# Side-chain changes in a minibinder against a DUF4332 protein

The target is a DUF4332 domain-containing protein from Cyanobacteriota.

Target sequence: MHYKPTPHRTNQPQRKGSAPARLKSANWLLSQLPGLSEPDQAKLRSLNITTTHQLLKTAWTATAREALATQLNLHLQHVQKWVALADLARVPSVGCQYNGLLLHAGVATVERLAQLQAGQLHRQILKLQVTMMQRPDLCPNAGEIAHWIQQAKLLVVYERQP

Starting binder: MEELVKKYLDLIKASGDKKEQKRLLQEFSKEGDKIKAREIKALKKAGASEEELAEARQEFRDIYPYVLATALYIMNQ

Predicted structure:
Amino acid sequence: MHYKPTPHRTNQPQRKGSAPARLKSANWLLSQLPGLSEPDQAKLRSLNITTTHQLLKTAWTATAREALATQLNLHLQHVQKWVALADLARVPSVGCQYNGLLLHAGVATVERLAQLQAGQLHRQILKLQVTMMQRPDLCPNAGEIAHWIQQAKLLVVYERQP
Amino acid sequence: MEELVKKYLDLIKASGDKKEQKRLLQEFSKEGDKIKAREIKALKKAGASEEELAEARQEFRDIYPYVLATALYIMNQ
Repeated sequence: MHYKPTPHRTNQPQRKGSAPARLKSANWLLSQLPGLSEPDQAKLRSLNITTTHQLLKTAWTATAREALATQLNLHLQHVQKWVALADLARVPSVGCQYNGLLLHAGVATVERLAQLQAGQLHRQILKLQVTMMQRPDLCPNAGEIAHWIQQAKLLVVYERQP
Repeated sequence: MEELVKKYLDLIKASGDKKEQKRLLQEFSKEGDKIKAREIKALKKAGASEEELAEARQEFRDIYPYVLATALYIMNQ
């Protein structure tokens, strides 16, 4: 039985080696976000917000996040965390599997992730694994972390192109 | 493994003490390792290929960062 969340079917599986393929932003059901409670999911569902792309479209700006928090009668910080999780999950190698780990390591946006060095991020994640679980062996390896950063860079580049 | 994850996240949610929540998370990882060892052993006896074993090990490893992140979210509310 698999407990690992899987992405919503928006990914394109095929790529050829002739030219760099444009990396597609991954889309997830909000039920897959680590820590998003069922009552909060129900509130978002009542606004027709059920995927990470829908949440990001609704709450991309600071003003939109404030408006959403007011509308849902929730503290702004909850909406900011949801948006951070949704943003990070856009990176396919991060998804909902690692977006929460990144958030708690201090990385709240794809733009910030794209700017980090893999060694620095690895140390911060290792600290979490040791302090919380006493399990340094469960820390993602440097190659996995470098892959996250590379995909984040590709998403930032594609967002700048008209 | 689903039942184990649900059990421990429910226990962590019900606790209001961060020291106890951390203890529960550590206990979860130990219990998870027992399930992983048992299931890998069963796959070997059933003749699973090295590819199937590697996939199963990765699935178990992928569970722990998700549970850690969920626990941290709960603890930091």

All structures, and every verdict on whether a change strengthens, weakens or preserves binding, are computed rather than measured.

## L to S at position 68

Where L becomes S at position 68, the binder's predicted affinity falls steeply. In the starting design, which is the first baseline, L68 projects from helix 3 against the target's L101, M132 and M133. The small, polar serine reaches only M133, probably leaving this hydrophobic patch poorly filled. The binder's helix 1 also loses contact with target Y3. The baseline keeps leucine.

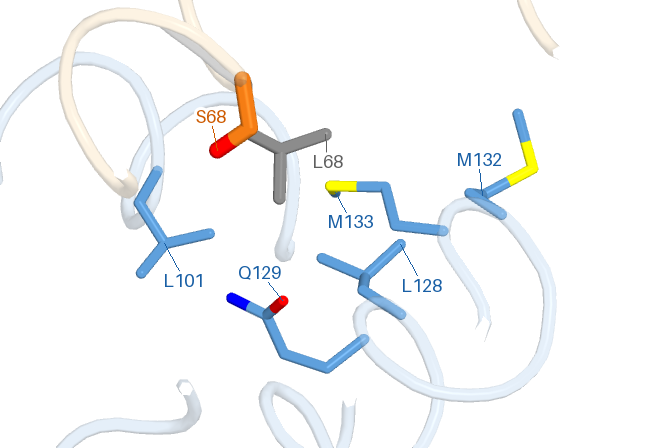
L to S at binder position 68, with the old side chain in gray, the new one in orange, and target residues including L101, M132 and M133 in blue. In every panel, a dashed line is a polar contact in that particular model; the text follows the consensus of the predictions, so the two can differ.

## L to V at position 25, S to Q at 29, D to M at 62

Once these changes are adopted, the binder is predicted to bind more loosely. On helix 2, V25 keeps target M133 but falls short of M132, while Q29 adds packing against target M133 and L138. On helix 3, M62 lies against target Q97 and Y98 without the aspartate's hydrogen bonds to them or its salt bridge to target K4. The cost cannot be assigned to any one change, and none is kept.

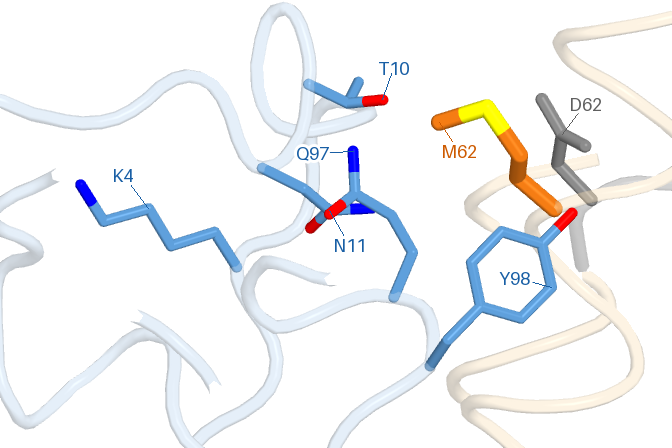
D to M at binder position 62, near target K4, Q97 and Y98.

## E to A at position 2, L to T at 25, S to D at 29, D to A at 62

This form of the binder is expected to grip the target far less tightly, and its placement is too uncertain to read new contacts. The changes remove side chains that meet target Y3, M132, M133 and the K4, Q97 and Y98 group, and add a charge near M133. The combined disruption may be too much. The baseline stands.

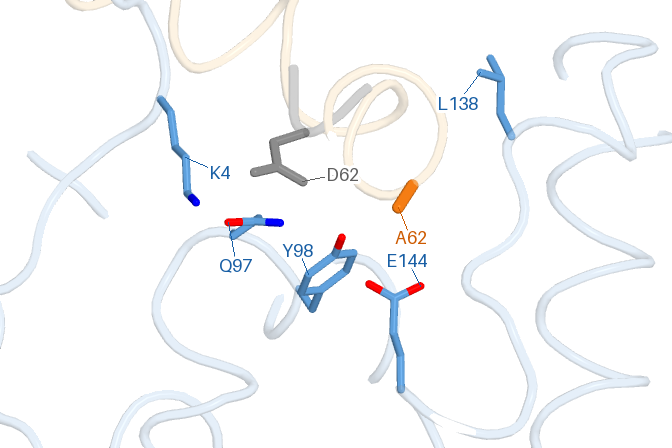
D to A at binder position 62, laid onto the baseline's pose near target K4, Q97 and Y98.

## E to K at position 2

If E to K at position 2 is tested, it should come out level with the baseline. This helix 1 residue rests against target Y3 with either charge, suggesting that the contact depends on the side chain's carbon stem. The change is not carried forward.

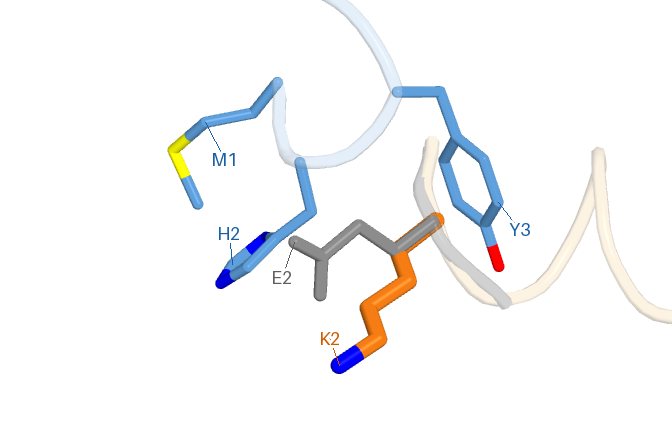
E to K at binder position 2, beside target M1, H2 and Y3.

## Y to W at position 66, T to H at 70, Q to F at 77

Where these changes are made, predicted affinity is preserved. On helix 3, W66 trades the tyrosine's contacts with target P5 and P34 for Q97, and H70 settles against P34. The terminal F77 finds target H78, but the binder's hydrogen bonds to target W82 and K81 disappear. Gains and losses may cancel, and the baseline is unchanged.

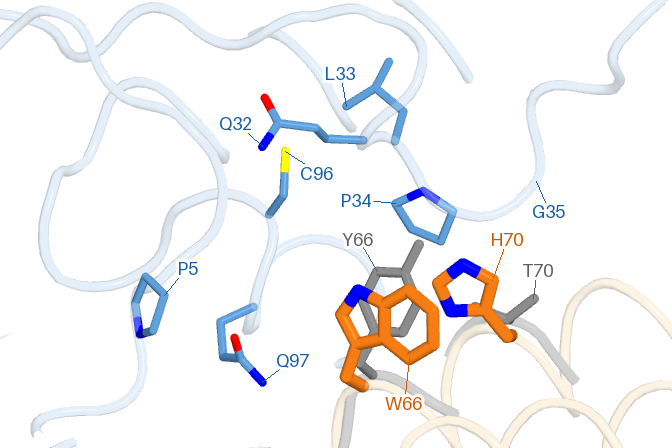
Y to W at binder position 66 and T to H at 70, near target P5, P34 and Q97.

## E to Y at position 2

With Y in place of E at position 2, the binder is predicted to bind as before. The tyrosine makes no lasting contact with the target, so the glutamate's packing against target Y3 appears dispensable. The baseline retains E2.

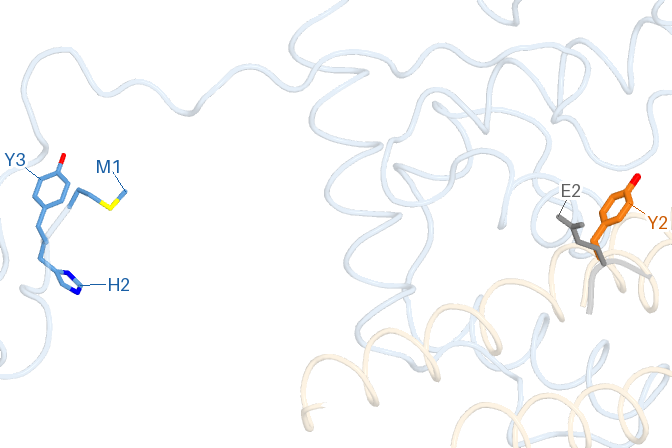
E to Y at binder position 2, near target M1, H2 and Y3.

## E to L at position 2, R to H at 61, L to T at 72

This variant is expected to grip less tightly. Binder L2 leaves target Y3, and H61 on helix 3 hydrogen-bonds to target E144 where arginine reached the backbone of D137. Farther along that helix, T72 keeps target H104 but loses M132. Since position 2 tolerates other residues, positions 61 and 72 are the likelier causes. The changes are dropped.

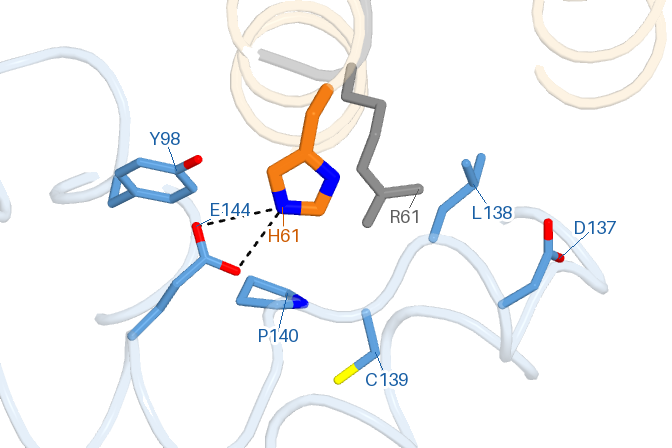
R to H at binder position 61, near target D137 and E144.

## K to V at position 6, D to Y at 33, Y to I at 73

In a test, this combination should come out far behind the baseline, and the model finds no reliable docking for it. In the baseline, binder K6 has no regular partner, but D33 on helix 2 forms a salt bridge with target R135. Binder Y73 on helix 3 lies against target G35, K81 and L85 and hydrogen-bonds to W82. Tyrosine cannot replace the charge, nor isoleucine the hydroxyl, though their shares of the loss are unknown. The baseline stands.

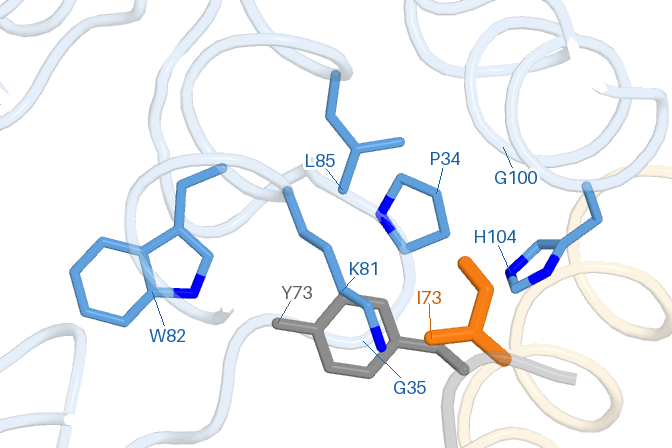
Y to I at binder position 73, laid onto the baseline's pose near target G35, K81, W82 and L85.

## K to V at position 6, L to F at 72, N to P at 76

Where these changes are made, predicted affinity drops sharply. Binder V6 stays clear of the target, and F72 meets the same target H104 and M132 as leucine. Binder P76 loses the backbone hydrogen bond to target K81, but that bond also vanishes in variants predicted to bind normally. Proline may distort the end of helix 3, or phenylalanine may crowd its site. Nothing is kept.

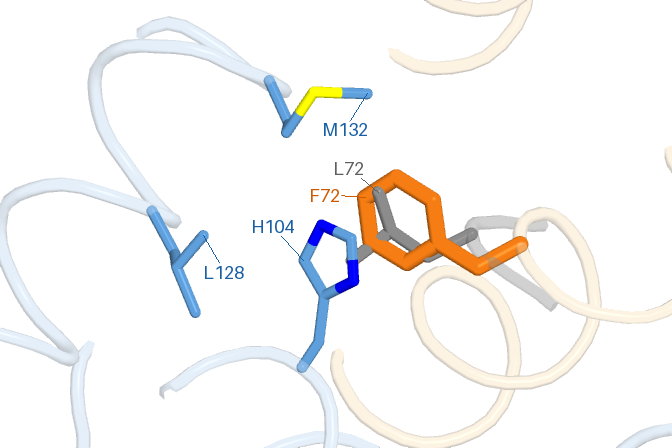
L to F at binder position 72, beside target H104, L128 and M132.

## S to N at position 29, Q to E at 58, Y to F at 66

Once these changes are adopted, the binder is predicted to bind much more loosely. Binder N29 gains a hydrogen bond to the backbone of target M133, E58 on helix 3 has no stable partner, and F66 keeps target P34 but loses P5. The binder's contacts from helix 1 to target Y3, and from L25 to target M132, also go. These shifts do not readily explain so large a loss. The baseline is retained.

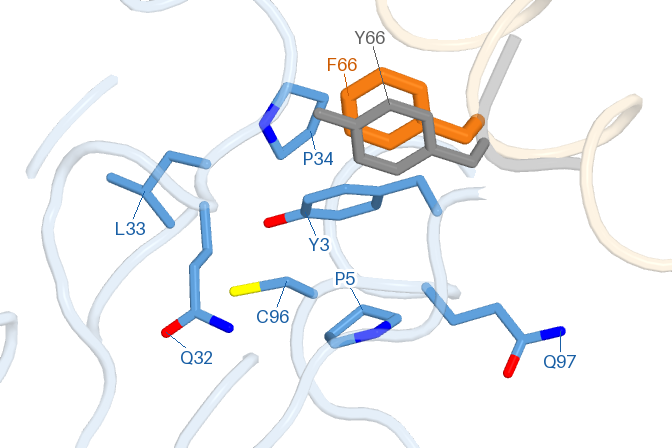
Y to F at binder position 66, near target Y3, P5 and P34.

## K to N at position 6, K to E at 22, L to N at 25, I to K at 63

This form is expected to grip far less tightly, with no dependable model of the complex. In the baseline, binder K22 and L25 cover target M132, L25 also meets M133, and binder I63 touches target Y3. Shorter polar residues at 22 and 25 and a charge at 63 plausibly suit these nonpolar contacts poorly. The variant is set aside.

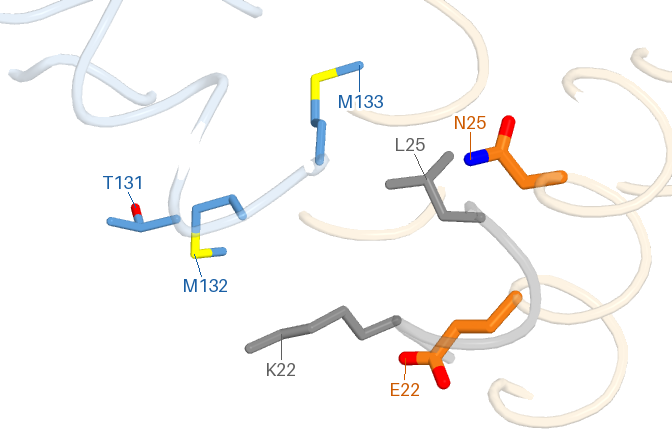
L to N at binder position 25 and K to E at 22, near target T131, M132 and M133.

## K to W at position 22, D to E at 62, T to W at 70

If tested, this variant should draw level with the baseline. Binder W22 spans target M132 and M133, E62 keeps the salt bridge to target K4, and W70 spreads over the target loop at P34, G35 and L36. Meanwhile, binder L25 and L68 both lose target M132, so the added bulk may merely replace existing packing. These changes are not adopted.

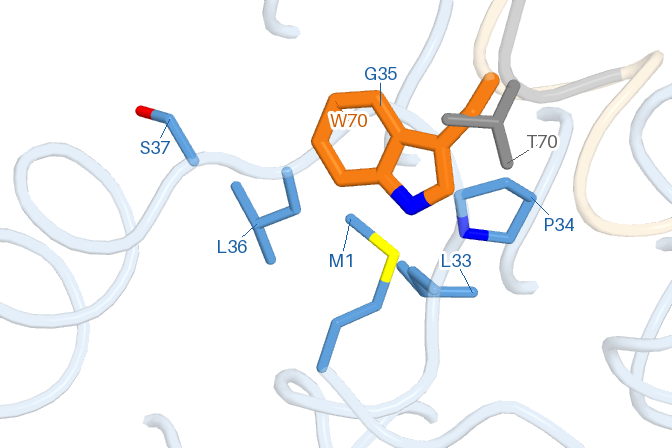
T to W at binder position 70, beside target P34, G35 and L36.

## D to V at position 62, L to W at 68, Y to M at 73

Where these changes are made, computed affinity falls a long way. Binder V62 touches target Q97 and Y98 without polar bonds, and M73 loses target K81 and W82 while gaining H104. Binder W68 keeps target M132 and M133 but loses L101, and binder K22 and L25 part from M132. An oversized ring at 68 could be prying the surfaces apart, although it is not tested alone. The baseline stays.

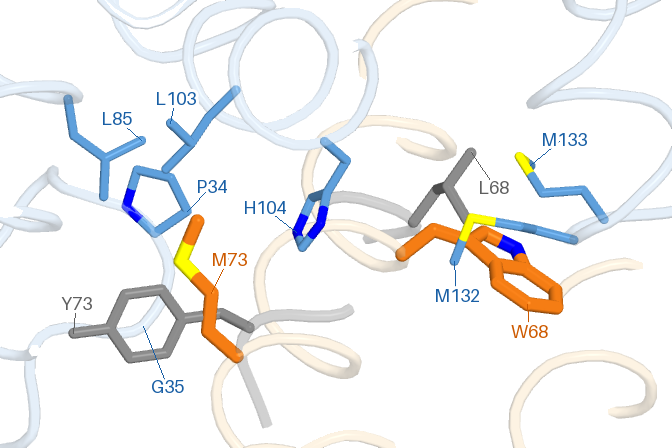
Y to M at binder position 73 and L to W at 68, near target G35, L85, H104, M132 and M133.

## Y to L at position 73

With L replacing Y at position 73, the binder is predicted to bind as before. Leucine gives up the tyrosine's partners, including the hydrogen bond to target W82, and nestles against target P34 and H104. That bond therefore seems optional when other packing is available. Tyrosine remains in the baseline.

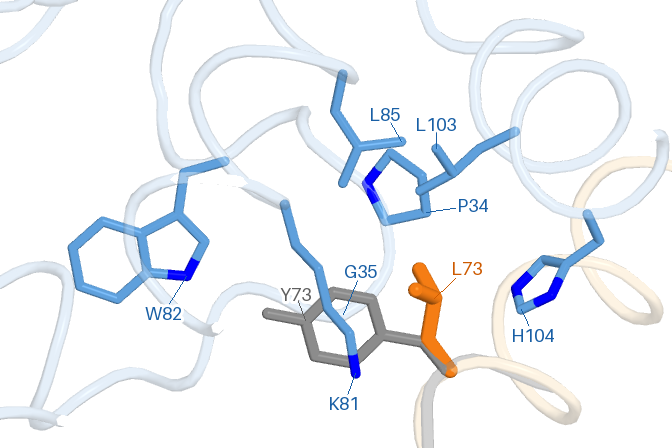
Y to L at binder position 73, near target P34, W82 and H104.

## D to E at position 62

The form with E in place of D at position 62 is predicted to grip more tightly. Glutamate lies against target Q97 and Y98, without the aspartate's hydrogen bonds or its salt bridge to target K4. The extra methylene may improve the fit, but the contacts, which are mostly losses, do not explain the gain. This variant becomes the baseline.

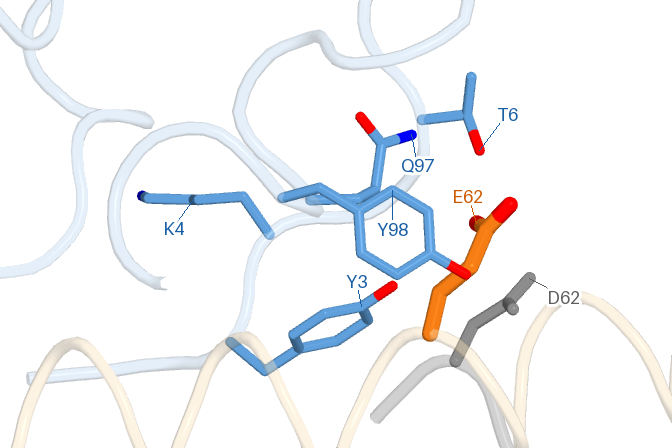
D to E at binder position 62, near target K4, Q97 and Y98.

## E to A at position 2, E to Y at 62, L to Y at 68

If this combination is tested, it should finish far behind the baseline. Binder A2 sits clear of the target, and Y62 keeps target Q97 but loses Y98. Binder Y68 retains the leucine's partners and adds a hydrogen bond to the backbone of target L128, yet binder L25 loses target M132. Crowding at 68 and a poorer fit at 62 are both possible. The baseline keeps E2, E62 and L68.

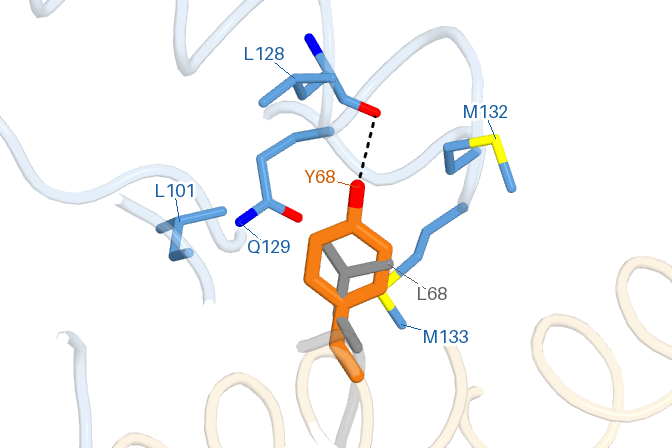
L to Y at binder position 68, among target L101, L128, Q129, M132 and M133.

## S to A at position 29, Y to W at 66, T to A at 70

Where these changes are made, predicted affinity climbs. Binder A29 gives up the hydrogen bond that serine makes to target R135 in the current baseline. Binder W66 keeps target Y3 and P34, adds L33 and hydrogen-bonds to the backbone of Q32, while binder A69 and A70 close against P34.

W66 brought no predicted gain in the earlier variant containing H70, so a small neighbor may help the indole settle against this loop, though other positions differ too. All three changes enter the baseline.

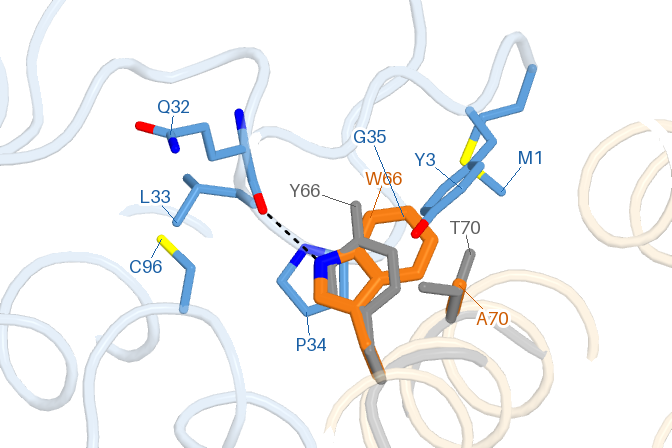
Y to W at binder position 66 and T to A at 70, near target Y3, Q32, L33 and P34.

## E to N at position 2, A to V at 29, I to Q at 63, L to A at 68

Once these changes are adopted, the binder is predicted to bind far more loosely. Binder N2 loses target P5, V29 touches target R135, and position 63 has no lasting contact before or after. Binder A68 loses the leucine's hold on target Q129, M132 and M133, and binder E62 leaves target Y98 and nears the like-charged E144. Given the result with serine, shrinking position 68 is the leading suspect. The baseline stands.

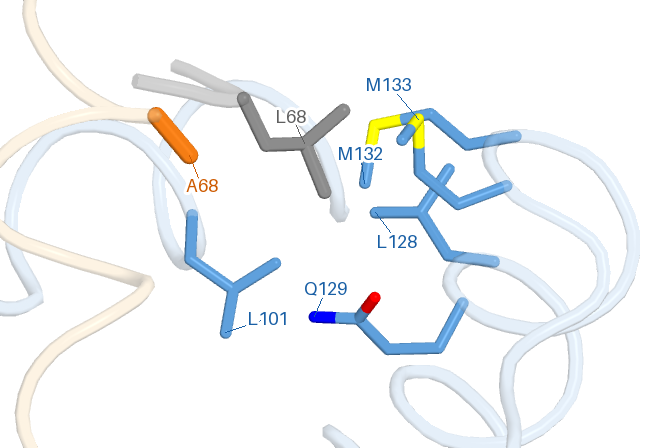
L to A at binder position 68, facing target L101, Q129, M132 and M133.

## R to K at position 61, P to A at 65, A to G at 69, M to Q at 75

This form, altered entirely within helix 3, is predicted to grip more tightly. Binder K61 preserves the salt bridge that arginine makes to target E144 in the baseline, and A65 adds target L101 to the proline's contact with Y98. Binder G69 only grazes target P34, G100, L101 and H104, and Q75 only brushes target M132. Binder Q58 gains hydrogen bonds to target Y98 and E144.

Removing a mid-helix proline and trimming position 69 may let the helix seat better, but no change is isolated. All four are kept.

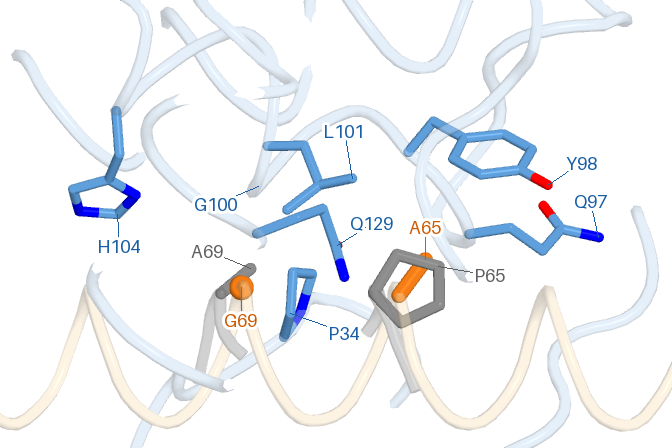
A to G at binder position 69 and P to A at 65, near target P34, Y98, G100, L101 and H104.

## The resulting design

The best design overall is this last variant, which has a confidently modelled interface and is predicted to bind far better than the start. It carries A29, K61, E62, A65, W66, G69, A70 and Q75.

Final binder: MEELVKKYLDLIKASGDKKEQKRLLQEFAKEGDKIKAREIKALKKAGASEEELAEARQEFKEIYAWVLGAALYIQNQ

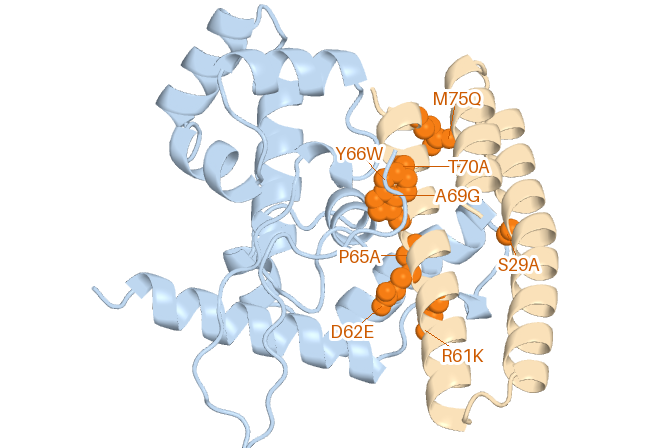
The whole final complex, with the target in pale blue, the binder in pale orange and side chains that differ from the start as orange spheres.

## What this target wants from a binder

The predictions favor a medium-sized hydrophobic side chain at binder position 68, against target L101, M132 and M133. Every variant that shrinks or enlarges this leucine fares far worse, although only serine is tested alone. Binder L25 and L72 flank the same patch, and variants that replace them also lose predicted affinity.

Along helix 3, the predictions favor W66 against the target's Q32 to P34 stretch, with small residues at 65, 69 and 70, a pattern supported by grouped changes. Glutamate is preferred to aspartate at 62, beside target Q97 and Y98. The best model also pairs binder K61 with target E144 and binder D33 with target R135. Position 73 accepts tyrosine or leucine, and position 2 is permissive.

The predictions argue against short polar residues facing the target's methionines and against aromatic bulk at 68, and they cast suspicion on proline in helix 3. Here an added hydrogen bond or a broader contact is no guarantee of tighter predicted binding, and the fit of neighboring side chains appears to matter more.